The target is DNA polymerase III subunit chi from Leptothrix ochracea.

Target sequence: MATVAFHFNVAHRNDYLCRLIRKAHRLGAWLCVTAPAVRLDELDRLLWTFDPLSFVPHQRVRSAPPSPLVGAPVWVQLAETPRPREPAEVLVNESGQVIAETAGFAKVIEVVGHAEADRQAARARWRAYAEAGWTLERFEVKA

Starting binder: MSEEDRLLDELISLAEKFGLDVDELAKAAQGGSRSAQTNNMAAFISTAAVDLTPDQKRQLKKVFLALYDYYAANDPDFLKSQ

Predicted structure:
């Protein structure tokens, strides 16, 4: 059974996403972030810059297959088309679209900012996930 | 020498000064695409530099980001969706 967690009341979306991704990497989680290309390119640079004291290894996945030159794992992928790593774990959905259960992720994270349009779109996705039988969770982000 | 070579040399020099395994860093910087190379270098540094001082980490990050920005501006395949 797939689970979707809505992290709502997010005041600073980009900062929150970078901190969420950093936490997932520190925990050794396999994470994919899906969004349109322009958003992924923005997030790619932000992940290099937001924390002056650390690096968050990640891969910007494009149409060509990844080509790792070193055996080191890359737990974080930024991809326009969601691609689970094996084992498949978590997808952060920045696409604005409902994630199909057939995408193969056990957990999806949705981030909801303060703008009314963002909240309305998130409510529509919430309803779609509920109708598709997903387990739904809410997490209020404080500050 | 090219700006790329200068930035890579500076990164490797800082890593050596701070006691990191520069042979591993140099391996990460070789072969494949510039995107793959930056991912591999970041993976190495994030684990190898854990015990460095905040100032040492800041210096490494500054040079790494200069290299990242150079690739983003000069390698058409680095972002591919630009």
């Amino acid at each position: 059974m797939a689970t979707v967690a809505f992290h709502f009341n997010v005041a600073h979306r980009n900062d929150y996403l970078c901190r969420l991704i950093r936490k997932a990497h520190r925990l050794g989680a396999w994470l994919c972030v899906t969004a349109p290309a322009v958003r992924l390119d923005e997030l790619d640079r932000l992940l290099w810059t937001f924390d002056p004291l650390s690096f968050v290894p990640h891969q910007r996945v494009r149409s060509a297959p990844p080509s790792p030159l070193v055996g080191a794992p890359v737990w974080v992928q930024l991809a326009e088309t969601p691609r689970p790593r094996e084992p498949a774990e978590v997808l952060v959905n920045e696409s604005g679209q409902v994630i199909a259960e057939t995408a193969g992720f056990a957990k999806v994270i949705e981030v909801v900012g303060h703008a009314e349009a963002d909240r309305q779109a998130a409510r529509a996705r919430w309803r779609a996930y509920a109708e598709a039988g997903w387990t739904l969770e809410r997490f209020e982000v404080k500050a | 020498m090219s700006e790329e070579d200068r930035l890579l040399d500076e990164l490797i020099s800082l890593a050596e000064k701070f006691g990191l395994d520069v042979d591993e860093l140099a391996k990460a910087a070789q072969g494949g695409s510039r995107s793959a190379q930056t991912n591999n270098m970041a993976a190495f540094i994030s684990t190898a530099a854990v015990d460095l001082t905040p100032d040492q980490k800041r210096q490494l990050k500054k040079v790494f980001l200069a290299l990242y920005d150079y690739y983003a501006a000069n390698d058409p395949d680095f972002l591919k969706s630009q």

Every structure and effect described here comes from computer prediction, and none has been measured.

## Candidate 1: Q82A

Honestly, the Q82A mutant looks like a wash in the predictions. The binder's terminal glutamine has no stable contact to lose, and alanine only grazes target Q59 and S67. The starting design remains the parent.

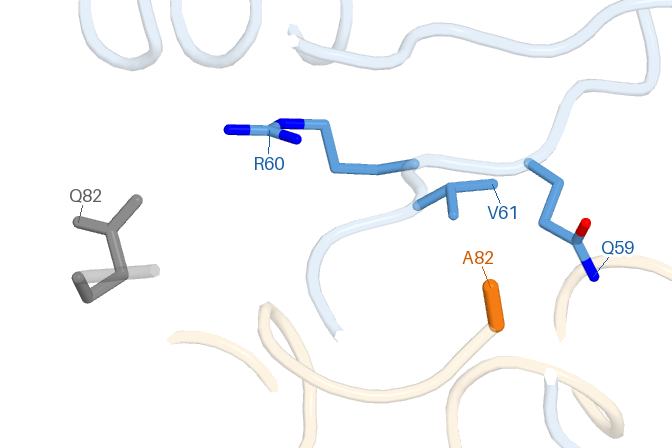
Q82A near target Q59, R60 and V61, with the old binder overlaid on the new pose (old side chain gray, new orange, target blue). Dashes in these pictures mark polar contacts in a single prediction; only those that persist from model to model count as bonds in the text.

## Candidate 2: R58H

If R58H is introduced, predicted binding stays about the same. Arginine, in binder helix 4, just brushes target P52, and histidine brushes P52 and L53. Neither contributes much, and the parent keeps R58.

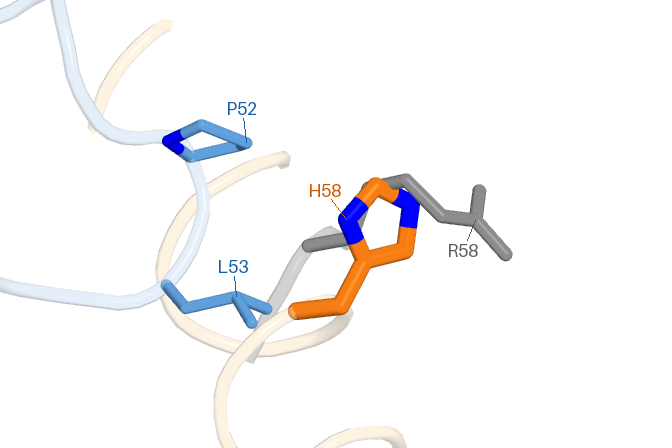
R58H beside target P52 and L53.

## Candidate 3: A42M, A43V, K61L, Q82H

This variant is predicted to bind less strongly than the parent and is dropped. It has no reliable pose to inspect. In the parent, the two alanines sit against target W48 and P57, while K61 hydrogen-bonds to the backbone of target W48, D51 and S54. Leucine cannot make those bonds, though crowding at the alanines could also be responsible.

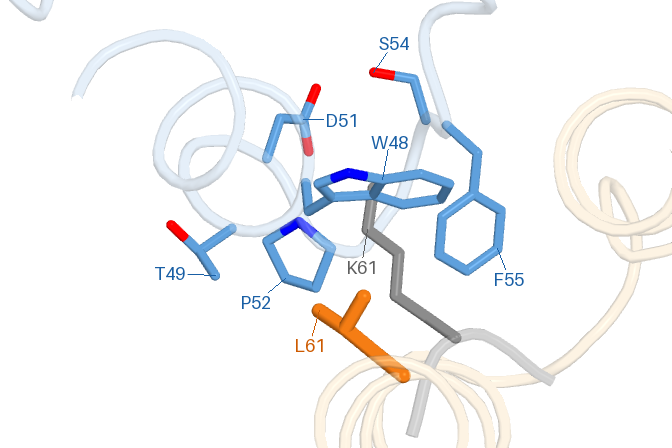
K61L with target W48, T49, D51, P52, S54 and F55.

## Candidate 4: S81P

Honestly, S81P looks like a large improvement in predicted binding. Serine in the binder's tail hardly reaches target R62, whereas proline rests against R60, V61 and R62. Binder Q82 also gains a backbone-to-backbone hydrogen bond with target R60. Proline restricts the chain and probably holds the tail in a useful shape, outweighing lost hydrogen bonds from binder Y68 and L79. This becomes the parent.

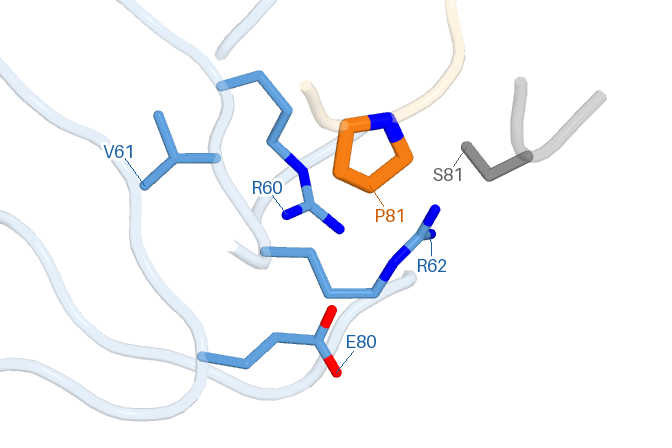
S81P against target R60, V61, R62 and E80, with the old binder overlaid on the new pose.

## Candidate 5: M41I

With M41I, binding is expected to weaken. Neither side chain at this helix 3 position keeps contact with the target, so the interface offers no explanation. M41 stays.

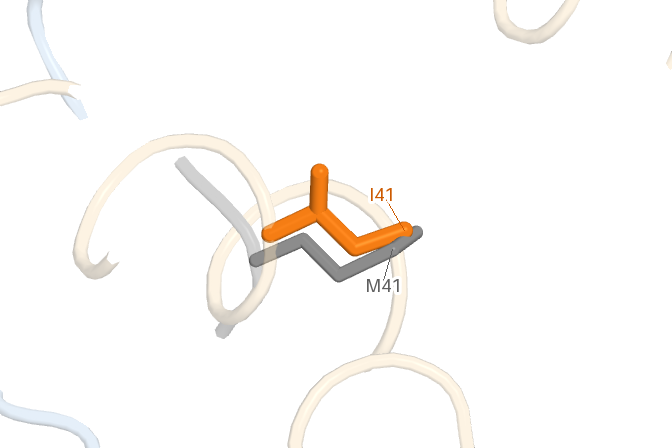
M41I, with no target residue close enough to draw.

## Candidate 6: I45L

The I45L variant is predicted to bind more strongly than the parent, and replaces it. Both side chains lie against target F55, and binder A42 and S46 actually lose contacts, so the gain is not obvious from the interface. Leucine generally suits a helix better than beta-branched isoleucine, which may help helix 3.

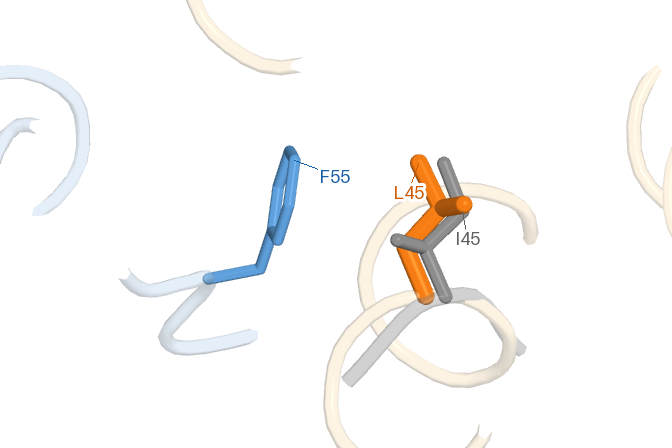
I45L against target F55.

## Candidate 7: S46L

S46L looks like a step backward in the model. Binder S46 hydrogen-bonds to target H25 and nestles against H25 and F55. Leucine trades all that for contact with target P57. The spot seems to suit a small polar side chain, and serine stays.

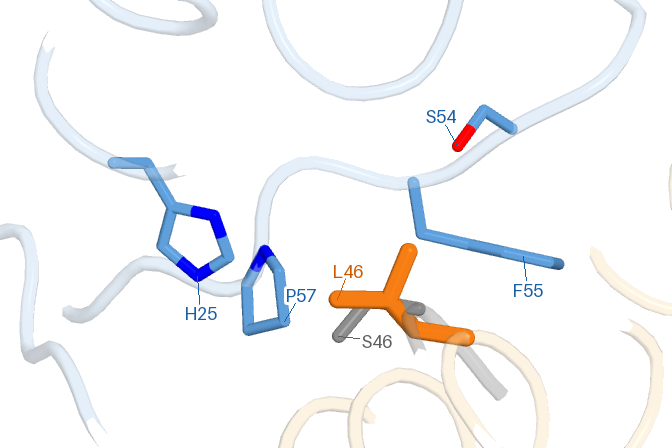
S46L among target H25, S54, F55 and P57.

## Candidate 8: Y68K

If Y68K goes in, predicted binding weakens. The tyrosine in helix 4 leans on target R45 and W48, but lysine keeps only W48. The salt bridge from binder D69 to target R45 also goes, along with some P81 packing. Losing the broad ring is a likely cause, and the parent is unchanged.

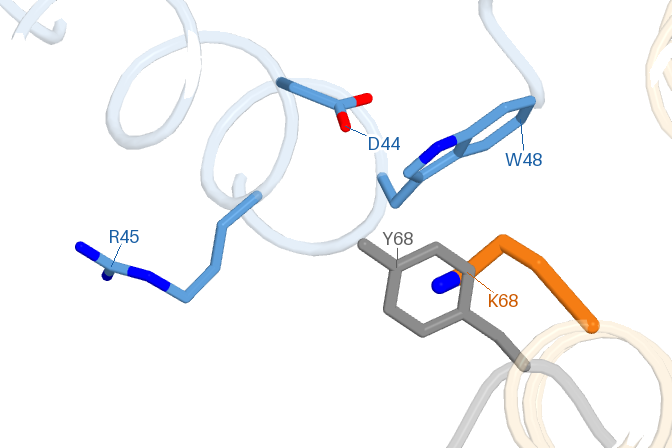
Y68K near target D44, R45 and W48.

## Candidate 9: A43G, S46P, R58K, D69E

Modelled binding is far weaker than the parent's, so this set is discarded. No convincing pose emerges. Proline cannot replace the S46 hydrogen bond to target H25, and both it and glycine tend to destabilize helices. Damage to helix 3 is plausible, but cannot be separated from the two conservative swaps.

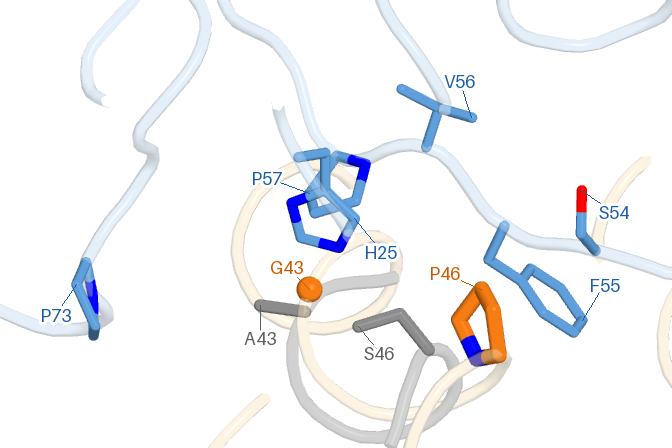
S46P and A43G, overlaid on the parent's pose, near target H25, S54, F55, V56, P57 and P73.

## Candidate 10: A42V, K57Y, K61E, Q82H

This mutant looks like a big step backward in the predictions, again without a trustworthy pose, and is dropped. K61E puts a negative charge where lysine donates hydrogen bonds to target backbone carbonyls, making it a natural suspect. However, the other mutations also alter residues that touch the target, including K57 at target L53.

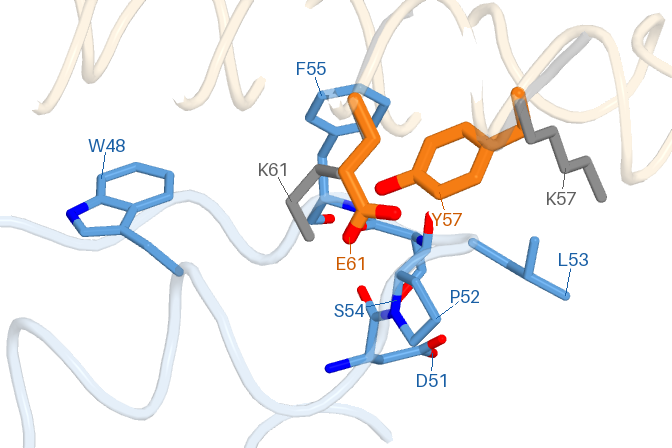
K61E and K57Y, overlaid on the parent's pose, near target W48, D51, P52, L53, S54 and F55.

## Candidate 11: S13A, A36I, T38M, L79F

If these four are introduced, predicted binding improves, and all carry into the new parent. Binder L79 only skims target D41 and R60, while phenylalanine settles against D44 and R45. M38 touches target W48 as threonine did, I36 grazes target Q59 and V70, and position 13 stays off the interface. The D69 salt bridge disappears. F79 makes the clearest new contacts, but no mutation is isolated, so none can take the credit.

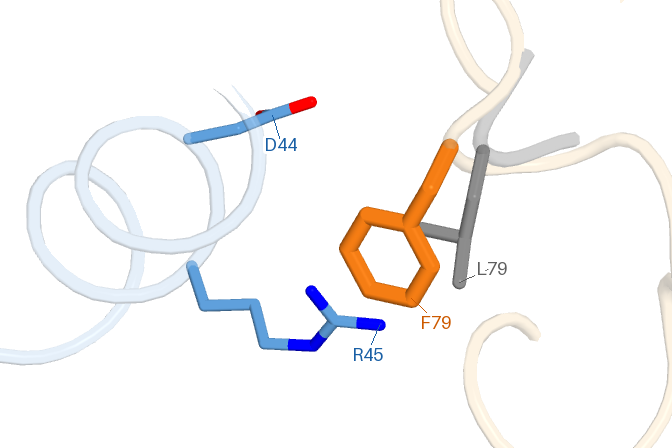
L79F against target D44 and R45.

## Candidate 12: G31K, L45Y, F64W, Q82F

This variant is predicted to bind much less strongly and is set aside. The new residues seem well placed: K31 meets target V70, Y45 and W64 keep their aromatic partners, and F82 adds a backbone hydrogen bond to target R62. Yet binder M38 loses target W48, and A42 shifts from P57 to F55. The bulkier rings may displace helix 3, though the contacts hardly explain so large a drop.

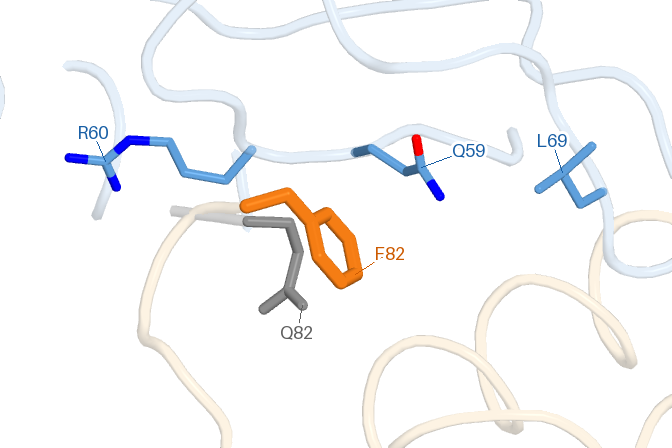
Q82F near target Q59, R60 and L69.

## Candidate 13: N39F, N40M, S46Y, Q82N

Honestly, the prediction here looks like a major step backward. In the parent, N39 hydrogen-bonds to the backbone of target H58, N40 to that of V70 and A72, S46 to H25, and Q82 to the backbone of R60. All of these bonds vanish. F39 touches a broad patch of target, but that apparently cannot compensate, and the parent stands.

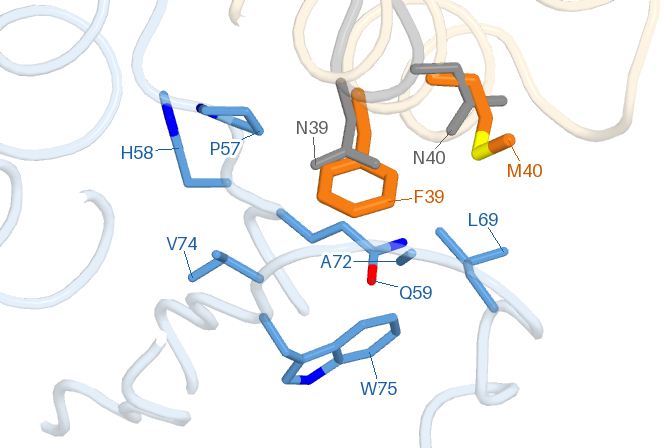
N39F and N40M among target P57, H58, Q59, L69, A72, V74 and W75.

## Candidate 14: Y68E

With Y68E, binding is expected to weaken. Glutamate forms a salt bridge with target R45 and still touches W48, but gives up tyrosine's contact with T49. Binder M38 and F79 lose packing too. Since both charges fare worse here, the ring probably matters more than charge pairing. Y68 stays.

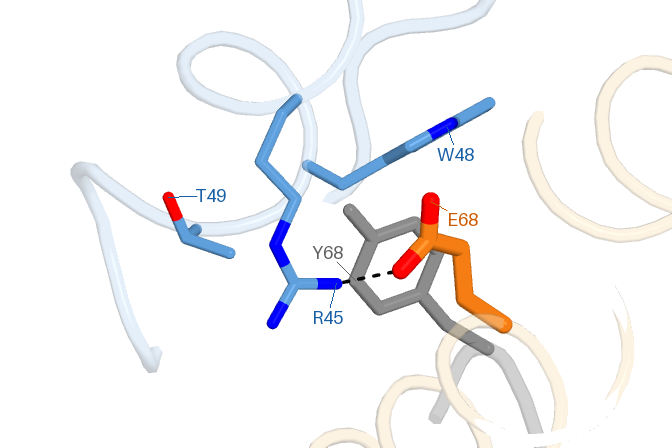
Y68E with target R45, W48 and T49.

## Candidate 15: G32S, A42L, K61G, F64H

Predicted binding falls below the parent's, so none of these is kept. Glycine removes K61's hydrogen bonds to the target backbone, H64 keeps target W48 but loses F55, and S32 makes no lasting contact. L42 reaches more of the target than alanine does. The helix 4 losses could explain the result, but so could crowding at binder position 42.

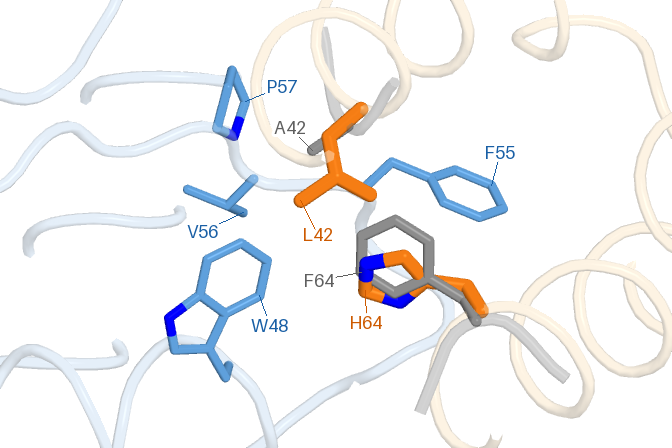
A42L and F64H with target W48, F55, V56 and P57.

## Candidate 16: A42V

On its own, A42V looks like a step backward in the model. Alanine touches only target P57, while valine touches W48, F55, V56 and P57. More contact need not mean a better fit: extra bulk may keep helix 3 from seating closely, consistent with the candidates carrying methionine or leucine here. Alanine stays.

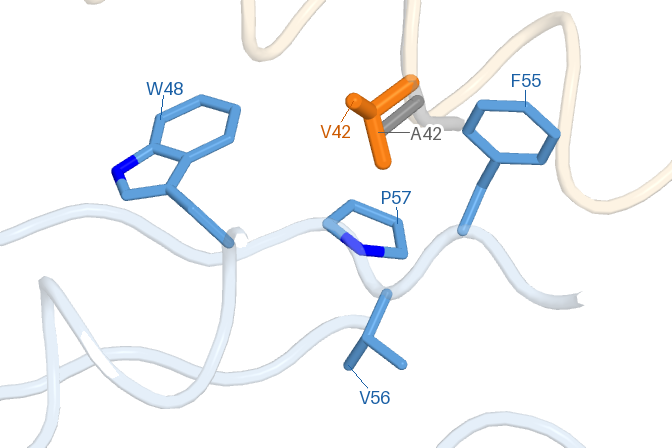
A42V against target W48, F55, V56 and P57.

## Candidate 17: N39H

If N39H is introduced, predicted binding stays about the same. Histidine gives up the hydrogen bond to the backbone of target H58, forms one to that of P73, and packs more widely, including against P57, Q59 and V74. The exchange seems even, and the parent keeps N39.

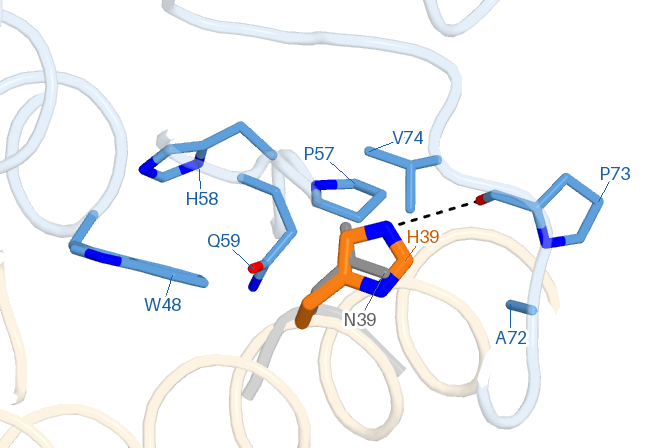
N39H among target W48, P57, H58, Q59, A72, P73 and V74.

## What the predictions favor

Candidate 11 is the best design overall, with a confidently modelled interface and far better predicted binding than the start. It carries S13A, A36I, T38M, I45L, L79F and S81P.

Final binder: MSEEDRLLDELIALAEKFGLDVDELAKAAQGGSRSIQMNNMAAFLSTAAVDLTPDQKRQLKKVFLALYDYYAANDPDFFKPQ

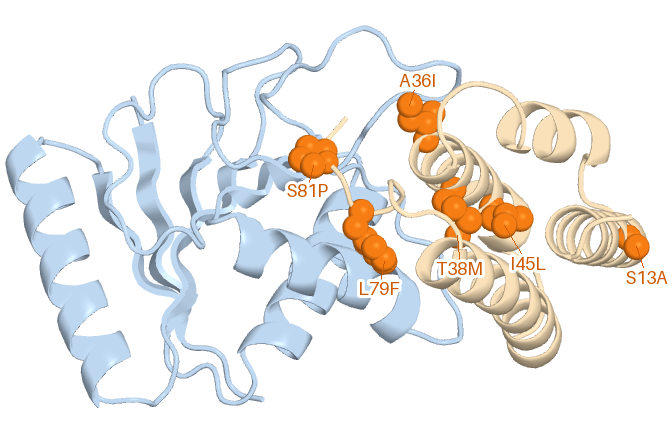
The final complex, with the target pale blue, the binder pale orange and mutated side chains as orange spheres.

The predictions favor covering target W48, F55 and P57 with closely fitting, largely nonpolar side chains from binder helices 3 and 4. That means leucine at 45, rings at 64 and 68, and small alanines at 42 and 43, although positions 43 and 64 change only in combinations.

Around that patch, they favor hydrogen bonders: serine at binder 46 for target H25, and asparagine or histidine at 39 for the target backbone. Binder N40 and K61 also bond to that backbone and look worth keeping, though neither is tested alone. In the tail, proline at 81 against target R60, V61 and R62 gives the largest predicted gain, and F79 adds packing against target D44 and R45.

The models argue against extra bulk at binder 42 or 46, charge at 68, isoleucine at 41, and trading hydrogen bonds for larger hydrophobic side chains.